The binder covers a surface made mostly of loops on a permease from Exiguobacterium, where acidic side chains lie among polar and aromatic ones. It is a nanobody, with binding loops called CDR1, CDR2 and CDR3. Every structure and every effect on binding described here is predicted by computation, not measured.

Target sequence: MISRFDLDKVIVAGTCAGIDDTYSHLDVIVPHRAVQYDYTVKEVEPLIKQSFIVDIPLAHYGNDFFTGTIATADRAVVMWKDYVELNEHGITIADTEAGAIAYICKKNGVECIIVKGISDFPTDERNTNPVDSNMEQINVYIANTPKVMNKIFDDYLIRFI

Starting nanobody: QVQLVESGGGLVQAGGSLRLSCAASGRDSDRLPIGWFRQAPGKEREIVGAIGGRSGTTYYADSVRGRVTISRDYAQNTVYLQMNSLKPEDTAVYYCAASRTAYVGDLRDPSFANYWGQGTQVTVSS

Positions run sequentially along each chain, not by an antibody numbering scheme. Each variant makes one swap in the binder and is compared with the current lead, which at first is the starting nanobody.

## Position 55 in CDR2

The binder's S55 only grazes the target's D21. If we introduce S to D at position 55, does predicted binding go down? No, it holds about steady, and the swap is not kept. The new carboxylate lies near the target's D20 and D21, but any repulsion between these like charges seems to cost little.

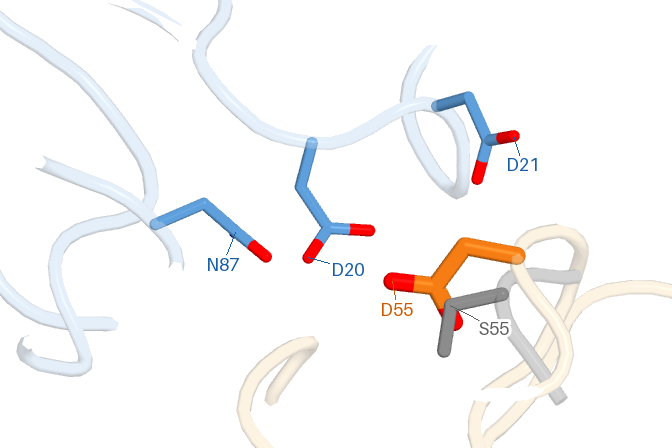
S to D at position 55 near the target's D20, D21 and N87, with the old side chain gray, the new one orange and target residues blue. Only one of the repeated predictions is pictured each time, with dashes for its possible hydrogen bonds; the text goes by what most predictions agree on, which may be fewer bonds.

## Position 101 in CDR3

The binder's T101 rests against the target's T67. Does T to D at position 101 make the modelled association less stable? No, it becomes more stable, and this variant is now the current lead.

D101 stays against T67 and adds a hydrogen bond to the target's H32, a likely source of the gain. Elsewhere, the binder's D28 and L32 meet the target's F66 as R100 leaves it, and the binder's R54 reaches the target's T22.

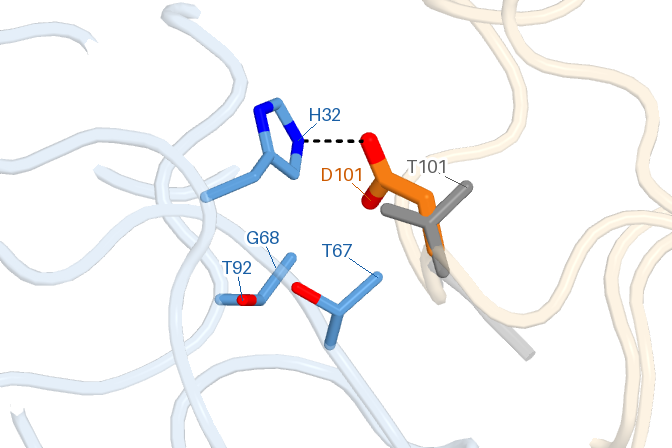
T to D at position 101, with the target's H32, T67, G68 and T92.

## Position 115 in CDR3

The binder's Y115 hydrogen bonds to the backbone of the target's N63. Assume Y to L at position 115 were introduced. Is binding predicted to drop? Yes, sharply, and the swap is dropped. No reliable binding arrangement emerges. Leucine has neither tyrosine's ring nor its hydroxyl, and either could matter beside N63.

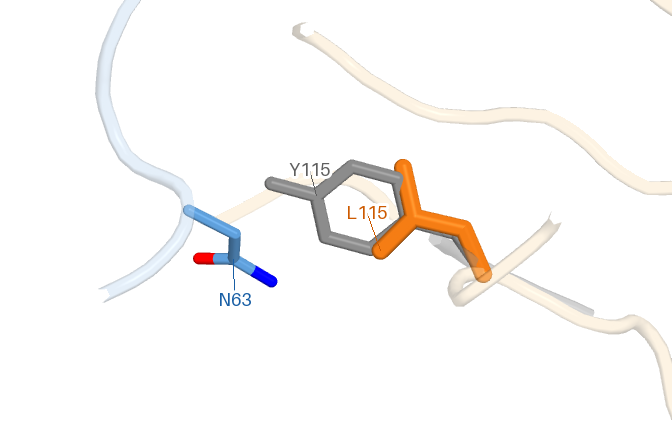
Y to L at position 115, with the variant laid onto the earlier design's pose beside the target's N63.

## Position 27 in CDR1

The binder's R27 makes no lasting contact with the target. If we introduce R to F at position 27, does computed binding go down? Yes, it drops, so R27 stays.

F27 has no regular partner either, and the effect may be indirect. The binder's R100 shifts from the target's D64 toward N63 and F65, and its A102 loses the target's T92.

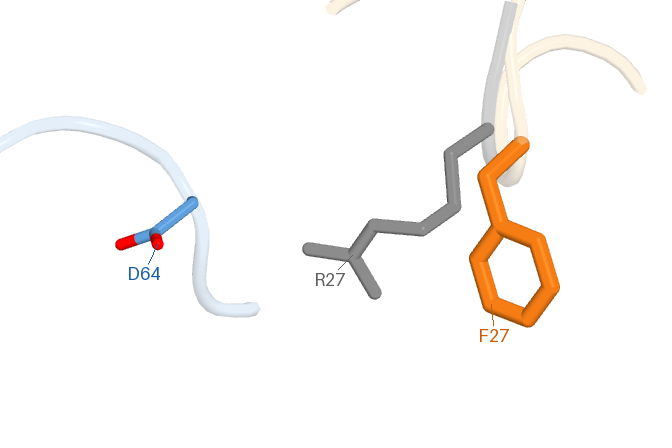
R to F at position 27, with the target's D64.

## Position 28 in CDR1

The binder's D28 lies against the target's F66. Does D to Y at position 28 make the predicted association less stable? Yes, much less stable, and the current lead stands.

Y28 still touches F66, while the binder's R100 gains the target's N63 and its A102 loses the target's T92. These small shifts hardly explain the loss, though a bulky ring may disturb the shape of CDR1.

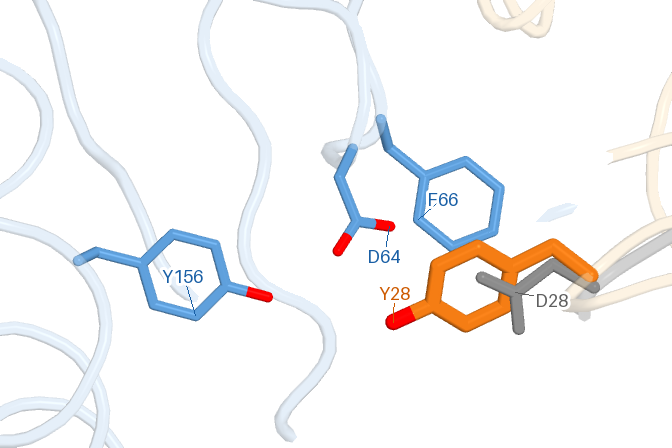
D to Y at position 28, with the target's D64, F66 and Y156.

## Position 106 in CDR3

In the current lead, the binder's D106 just brushes the target's H32. Assume D to S at position 106 were introduced. Is binding predicted to drop? No, it is predicted to rise, and the swap is carried forward alongside D101.

S106 has no consistent target partner, so contacts do not explain the gain. Shedding a negative charge may help now that D101 sits by the same histidine.

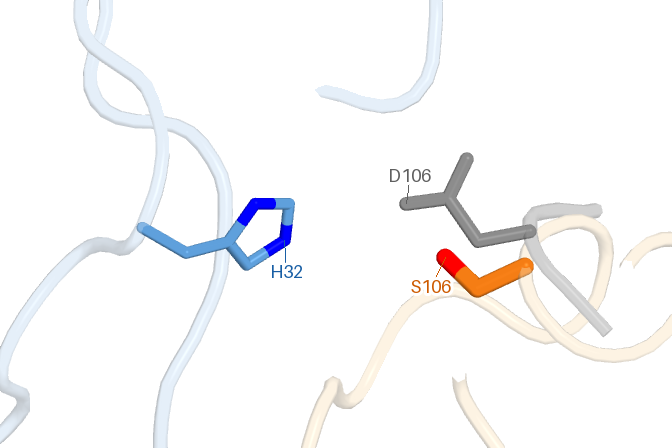
D to S at position 106, with the target's H32.

## Position 102 in CDR3

The binder's A102 nestles against the target's D20, T22 and Y23. If we introduce A to K at position 102, does predicted binding go down? Yes, it falls steeply, and the swap is discarded. The variant cannot be placed on the target with confidence. Although D20 offers an opposite charge, lysine is probably too long for this space and costly to shield from water.

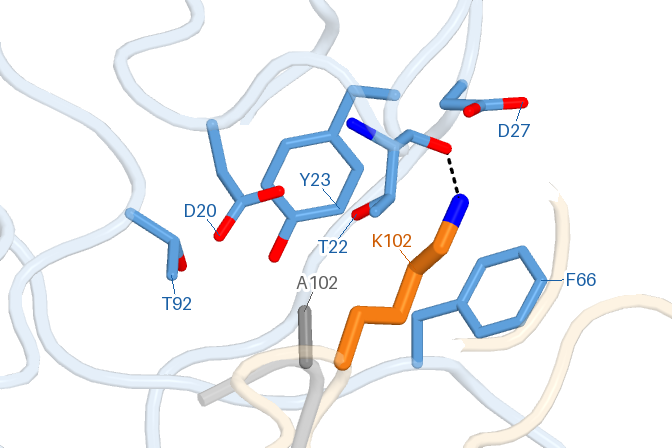
A to K at position 102, with the target's D20, T22, Y23, D27, F66 and T92.

## Position 103 in CDR3

The binder's Y103 lies over the target's G90. Does Y to E at position 103 make the computed association less stable? Yes, by a large margin, so Y103 remains.

E103 still touches G90, but the binder's Y115 loses its hydrogen bond to the backbone of the target's N63. A flat ring probably covers a glycine better than a carboxylate does, and the target's nearby E88 may repel the new charge.

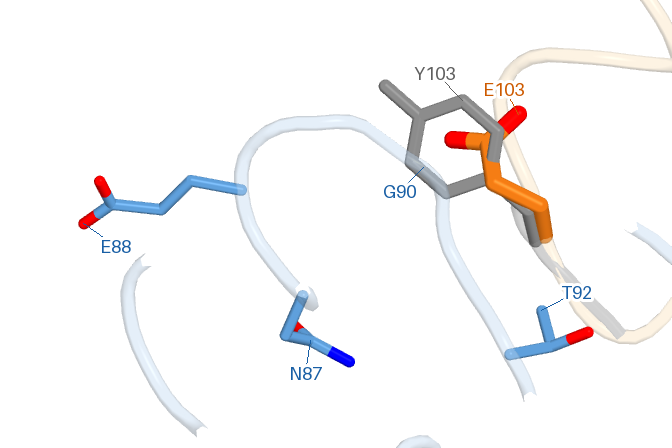
Y to E at position 103, with the target's N87, E88, G90 and T92.

## Position 54 in CDR2

The binder's R54 touches the target's T22 and hydrogen bonds to its S24. Assume R to K at position 54 were introduced. Is binding predicted to drop? No, it is predicted to stay level, and the current lead keeps R54.

K54 preserves both contacts and also reaches the target's D21, while the binder's R31 gains a hydrogen bond to the T22 backbone. Either long, positive side chain seems able to serve.

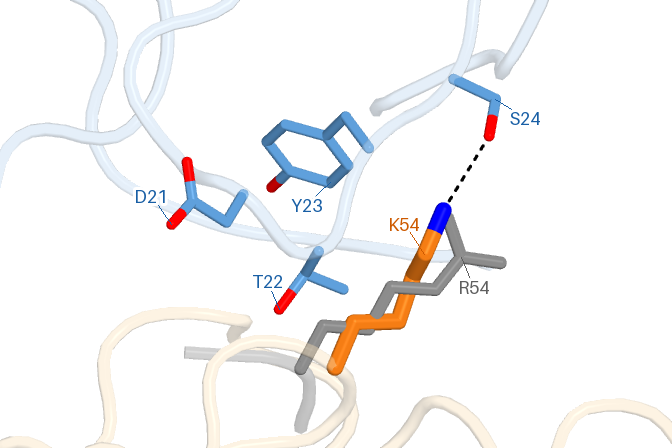
R to K at position 54, with the target's D21, T22, Y23 and S24.

## Position 102 revisited

The binder's A102 presents only a methyl group to the target's D20, T22 and Y23. If we introduce A to V at position 102, does modelled binding go down? No, it goes up, and V102 joins D101 and S106 in the current lead.

Valine keeps those neighbors and extends to the target's F66 and T92, apparently filling room that alanine leaves empty. The binder's R31 and R54 also gain hydrogen bonds to the target's T22 backbone, and D101 settles against the target's G68.

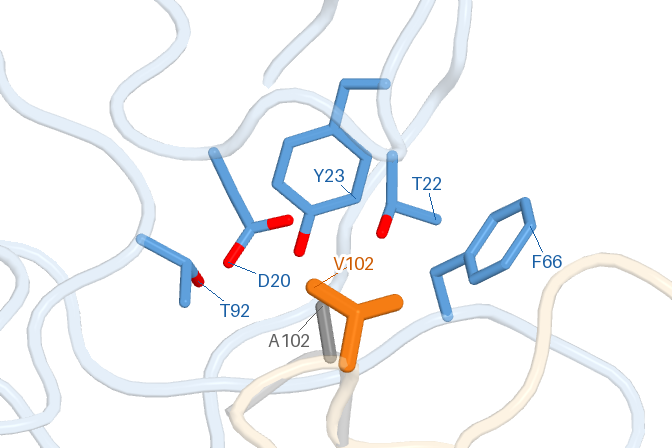
A to V at position 102, with the target's D20, T22, Y23, F66 and T92.

## Position 31 in CDR1

The binder's R31 forms a salt bridge with the target's D27, hydrogen bonds to the T22 backbone and leans on F66. Does R to G at position 31 make the predicted association less stable? Yes, far less stable, and R31 is retained.

Glycine keeps only a faint touch on F66. The binder's R54 takes over the bridge to D27 but gives up its own bond to the T22 backbone, and the binder's D28 comes close to the target's like-charged D64. The rearrangement apparently cannot replace an arginine that combines charge pairing, hydrogen bonding and packing.

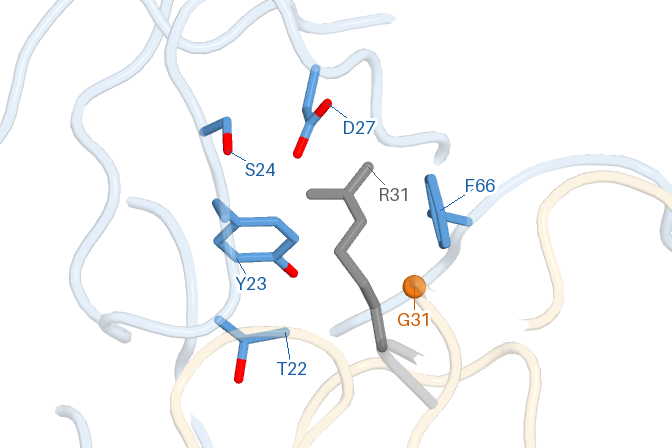
R to G at position 31, with the target's T22, Y23, S24, D27 and F66.

## Position 57 in CDR2

The binder's T57 has no regular contact with the target. Assume T to S at position 57 were introduced. Is binding predicted to drop? No, it should stay about level, and the swap is not adopted. S57 also stays clear of the target, so the missing methyl group probably matters little.

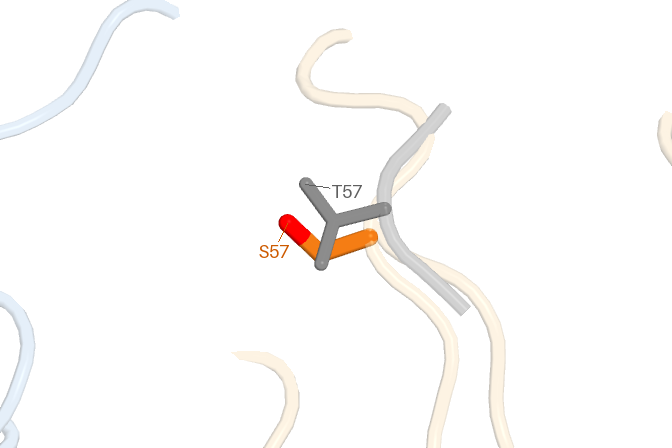
T to S at position 57, with no target residue close enough to draw.

## Position 30 in CDR1

The binder's D30 has no lasting partner on the target. If we introduce D to S at position 30, does computed binding go down? No, it holds steady, and the current lead is unchanged.

S30 finds no partner either. The binder's R54 trades its hydrogen bond to the target's S24 for one to the D21 backbone, and its R100 touches the target's F66, with no apparent net effect.

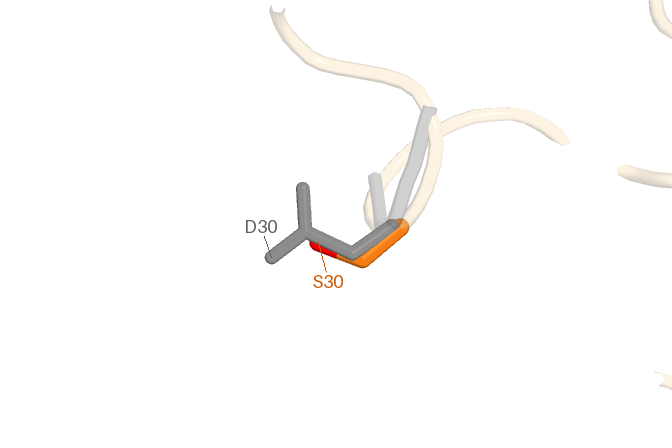
D to S at position 30, with no target residue near enough to show.

## Position 101 revisited

The binder's D101 hydrogen bonds to the target's H32 and sits against T67 and G68. Does D to L at position 101 make the modelled association less stable? Yes, much less, and D101 stays. No dependable bound structure is obtained. Leucine is branched like aspartate but cannot bond to the histidine, which suggests that this spot needs polarity as well as shape.

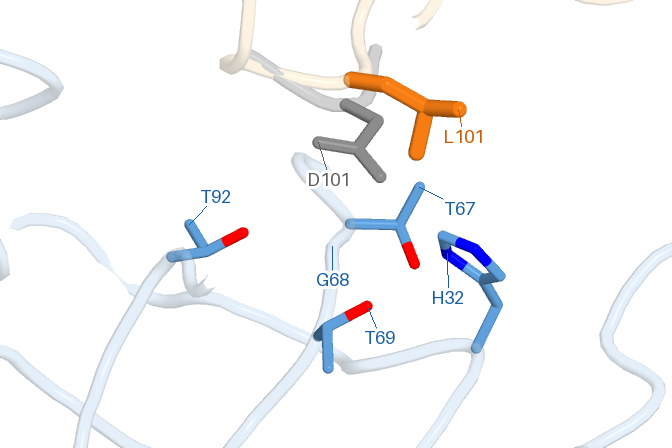
D to L at position 101, with the target's H32, T67, G68, T69 and T92.

## Another swap at position 101

The binder's D101 still links the target's H32 with T67 and G68. Assume D to V at position 101 were introduced. Is binding predicted to drop? Yes, heavily, and the swap is set aside.

V101 touches H32 and T67 but forms no hydrogen bond. The binder's R54 loses its hydrogen bonds to the target's T22 and S24, and its R100 loses a salt bridge with the target's D64. Threonine, leucine and valine all trail aspartate, pointing to the carboxylate as the useful feature.

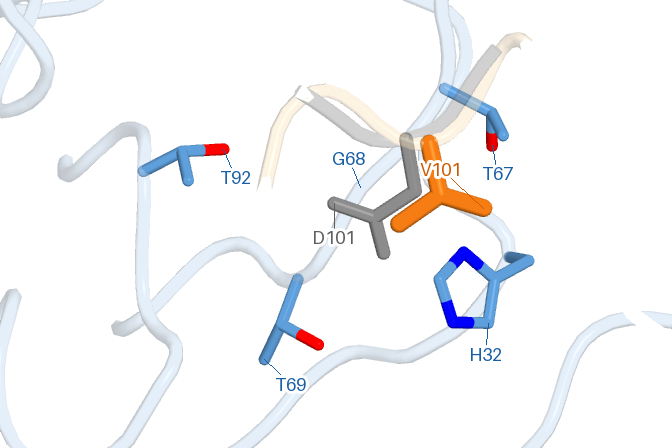
D to V at position 101, with the target's H32, T67, G68, T69 and T92.

## Position 112 in CDR3

The binder's F112 rests against the target's H32. If we introduce F to Y at position 112, does predicted binding go down? No, it barely moves, and F112 is kept. Y112 meets H32 too, and the binder's D101 adds close contact with that histidine. The ring seems to do the work, with little use for a hydroxyl.

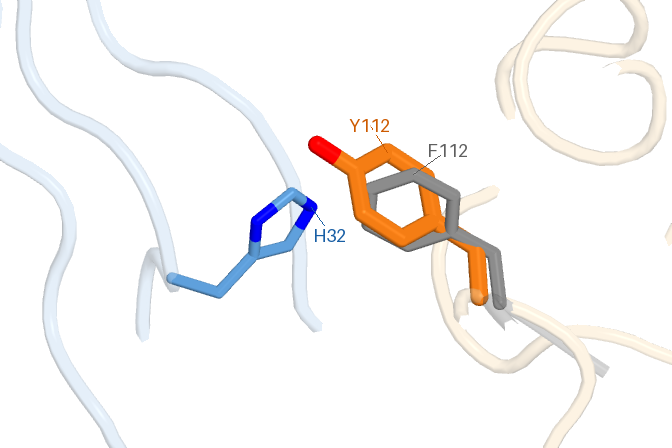
F to Y at position 112, with the target's H32.

## Another swap at position 102

The binder's V102 fits among the target's D20, T22, Y23, F66 and T92. Does V to I at position 102 make the computed association less stable? Yes, it becomes less stable, so V102 remains.

I102 touches the same residues, while the binder's R100 loses its packing against the target's D64. The extra carbon may nudge CDR3 out of place. Together with alanine and lysine, this suggests a space about the size of valine.

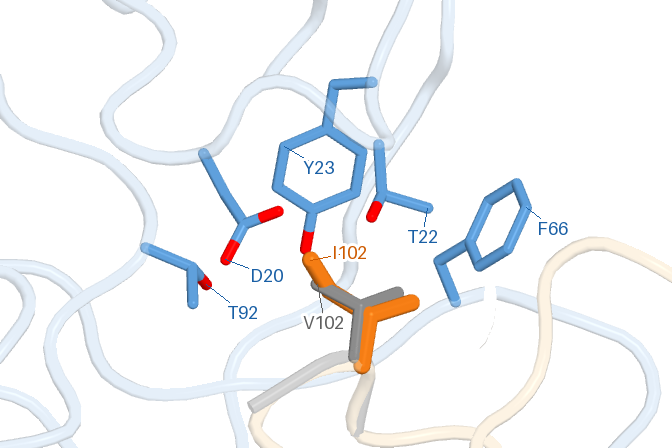
V to I at position 102, with the target's D20, T22, Y23, F66 and T92.

## The resulting design

The best design overall carries T to D at position 101, A to V at position 102 and D to S at position 106. Its predicted binding is far better than that of the starting nanobody, and its interface is modelled with confidence.

Final nanobody: QVQLVESGGGLVQAGGSLRLSCAASGRDSDRLPIGWFRQAPGKEREIVGAIGGRSGTTYYADSVRGRVTISRDYAQNTVYLQMNSLKPEDTAVYYCAASRDVYVGSLRDPSFANYWGQGTQVTVSS

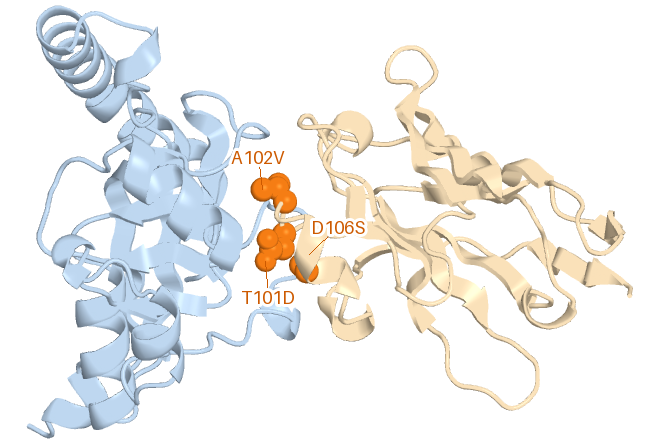
The whole final complex, with the target pale blue, the binder pale orange and the side chains that differ from the start as orange spheres.

## What this target wants

The predictions favor an interface centered on CDR3. They call for aspartate at binder position 101 to bond with the target's H32, and valine at 102 to fill the space by the target's Y23 and F66. Tyrosine suits 103, over the target's G90, and 115, beside the target's N63. Either phenylalanine or tyrosine serves at 112, and serine is preferred to aspartate at 106. The binder's R100, never swapped, contacts the target's N63 to F65 and the T67 backbone.

In CDR1, the predictions favor arginine at 31 to pair with the target's D27, along with the original R27 and D28. In CDR2, arginine or lysine suits 54, while the swaps tried at 30, 55 and 57 make little difference.

The changes to avoid, on these predictions, are nonpolar side chains at 101, anything longer than valine at 102, aromatic rings at 27 or 28, and loss of the binder's R31, Y103 or Y115.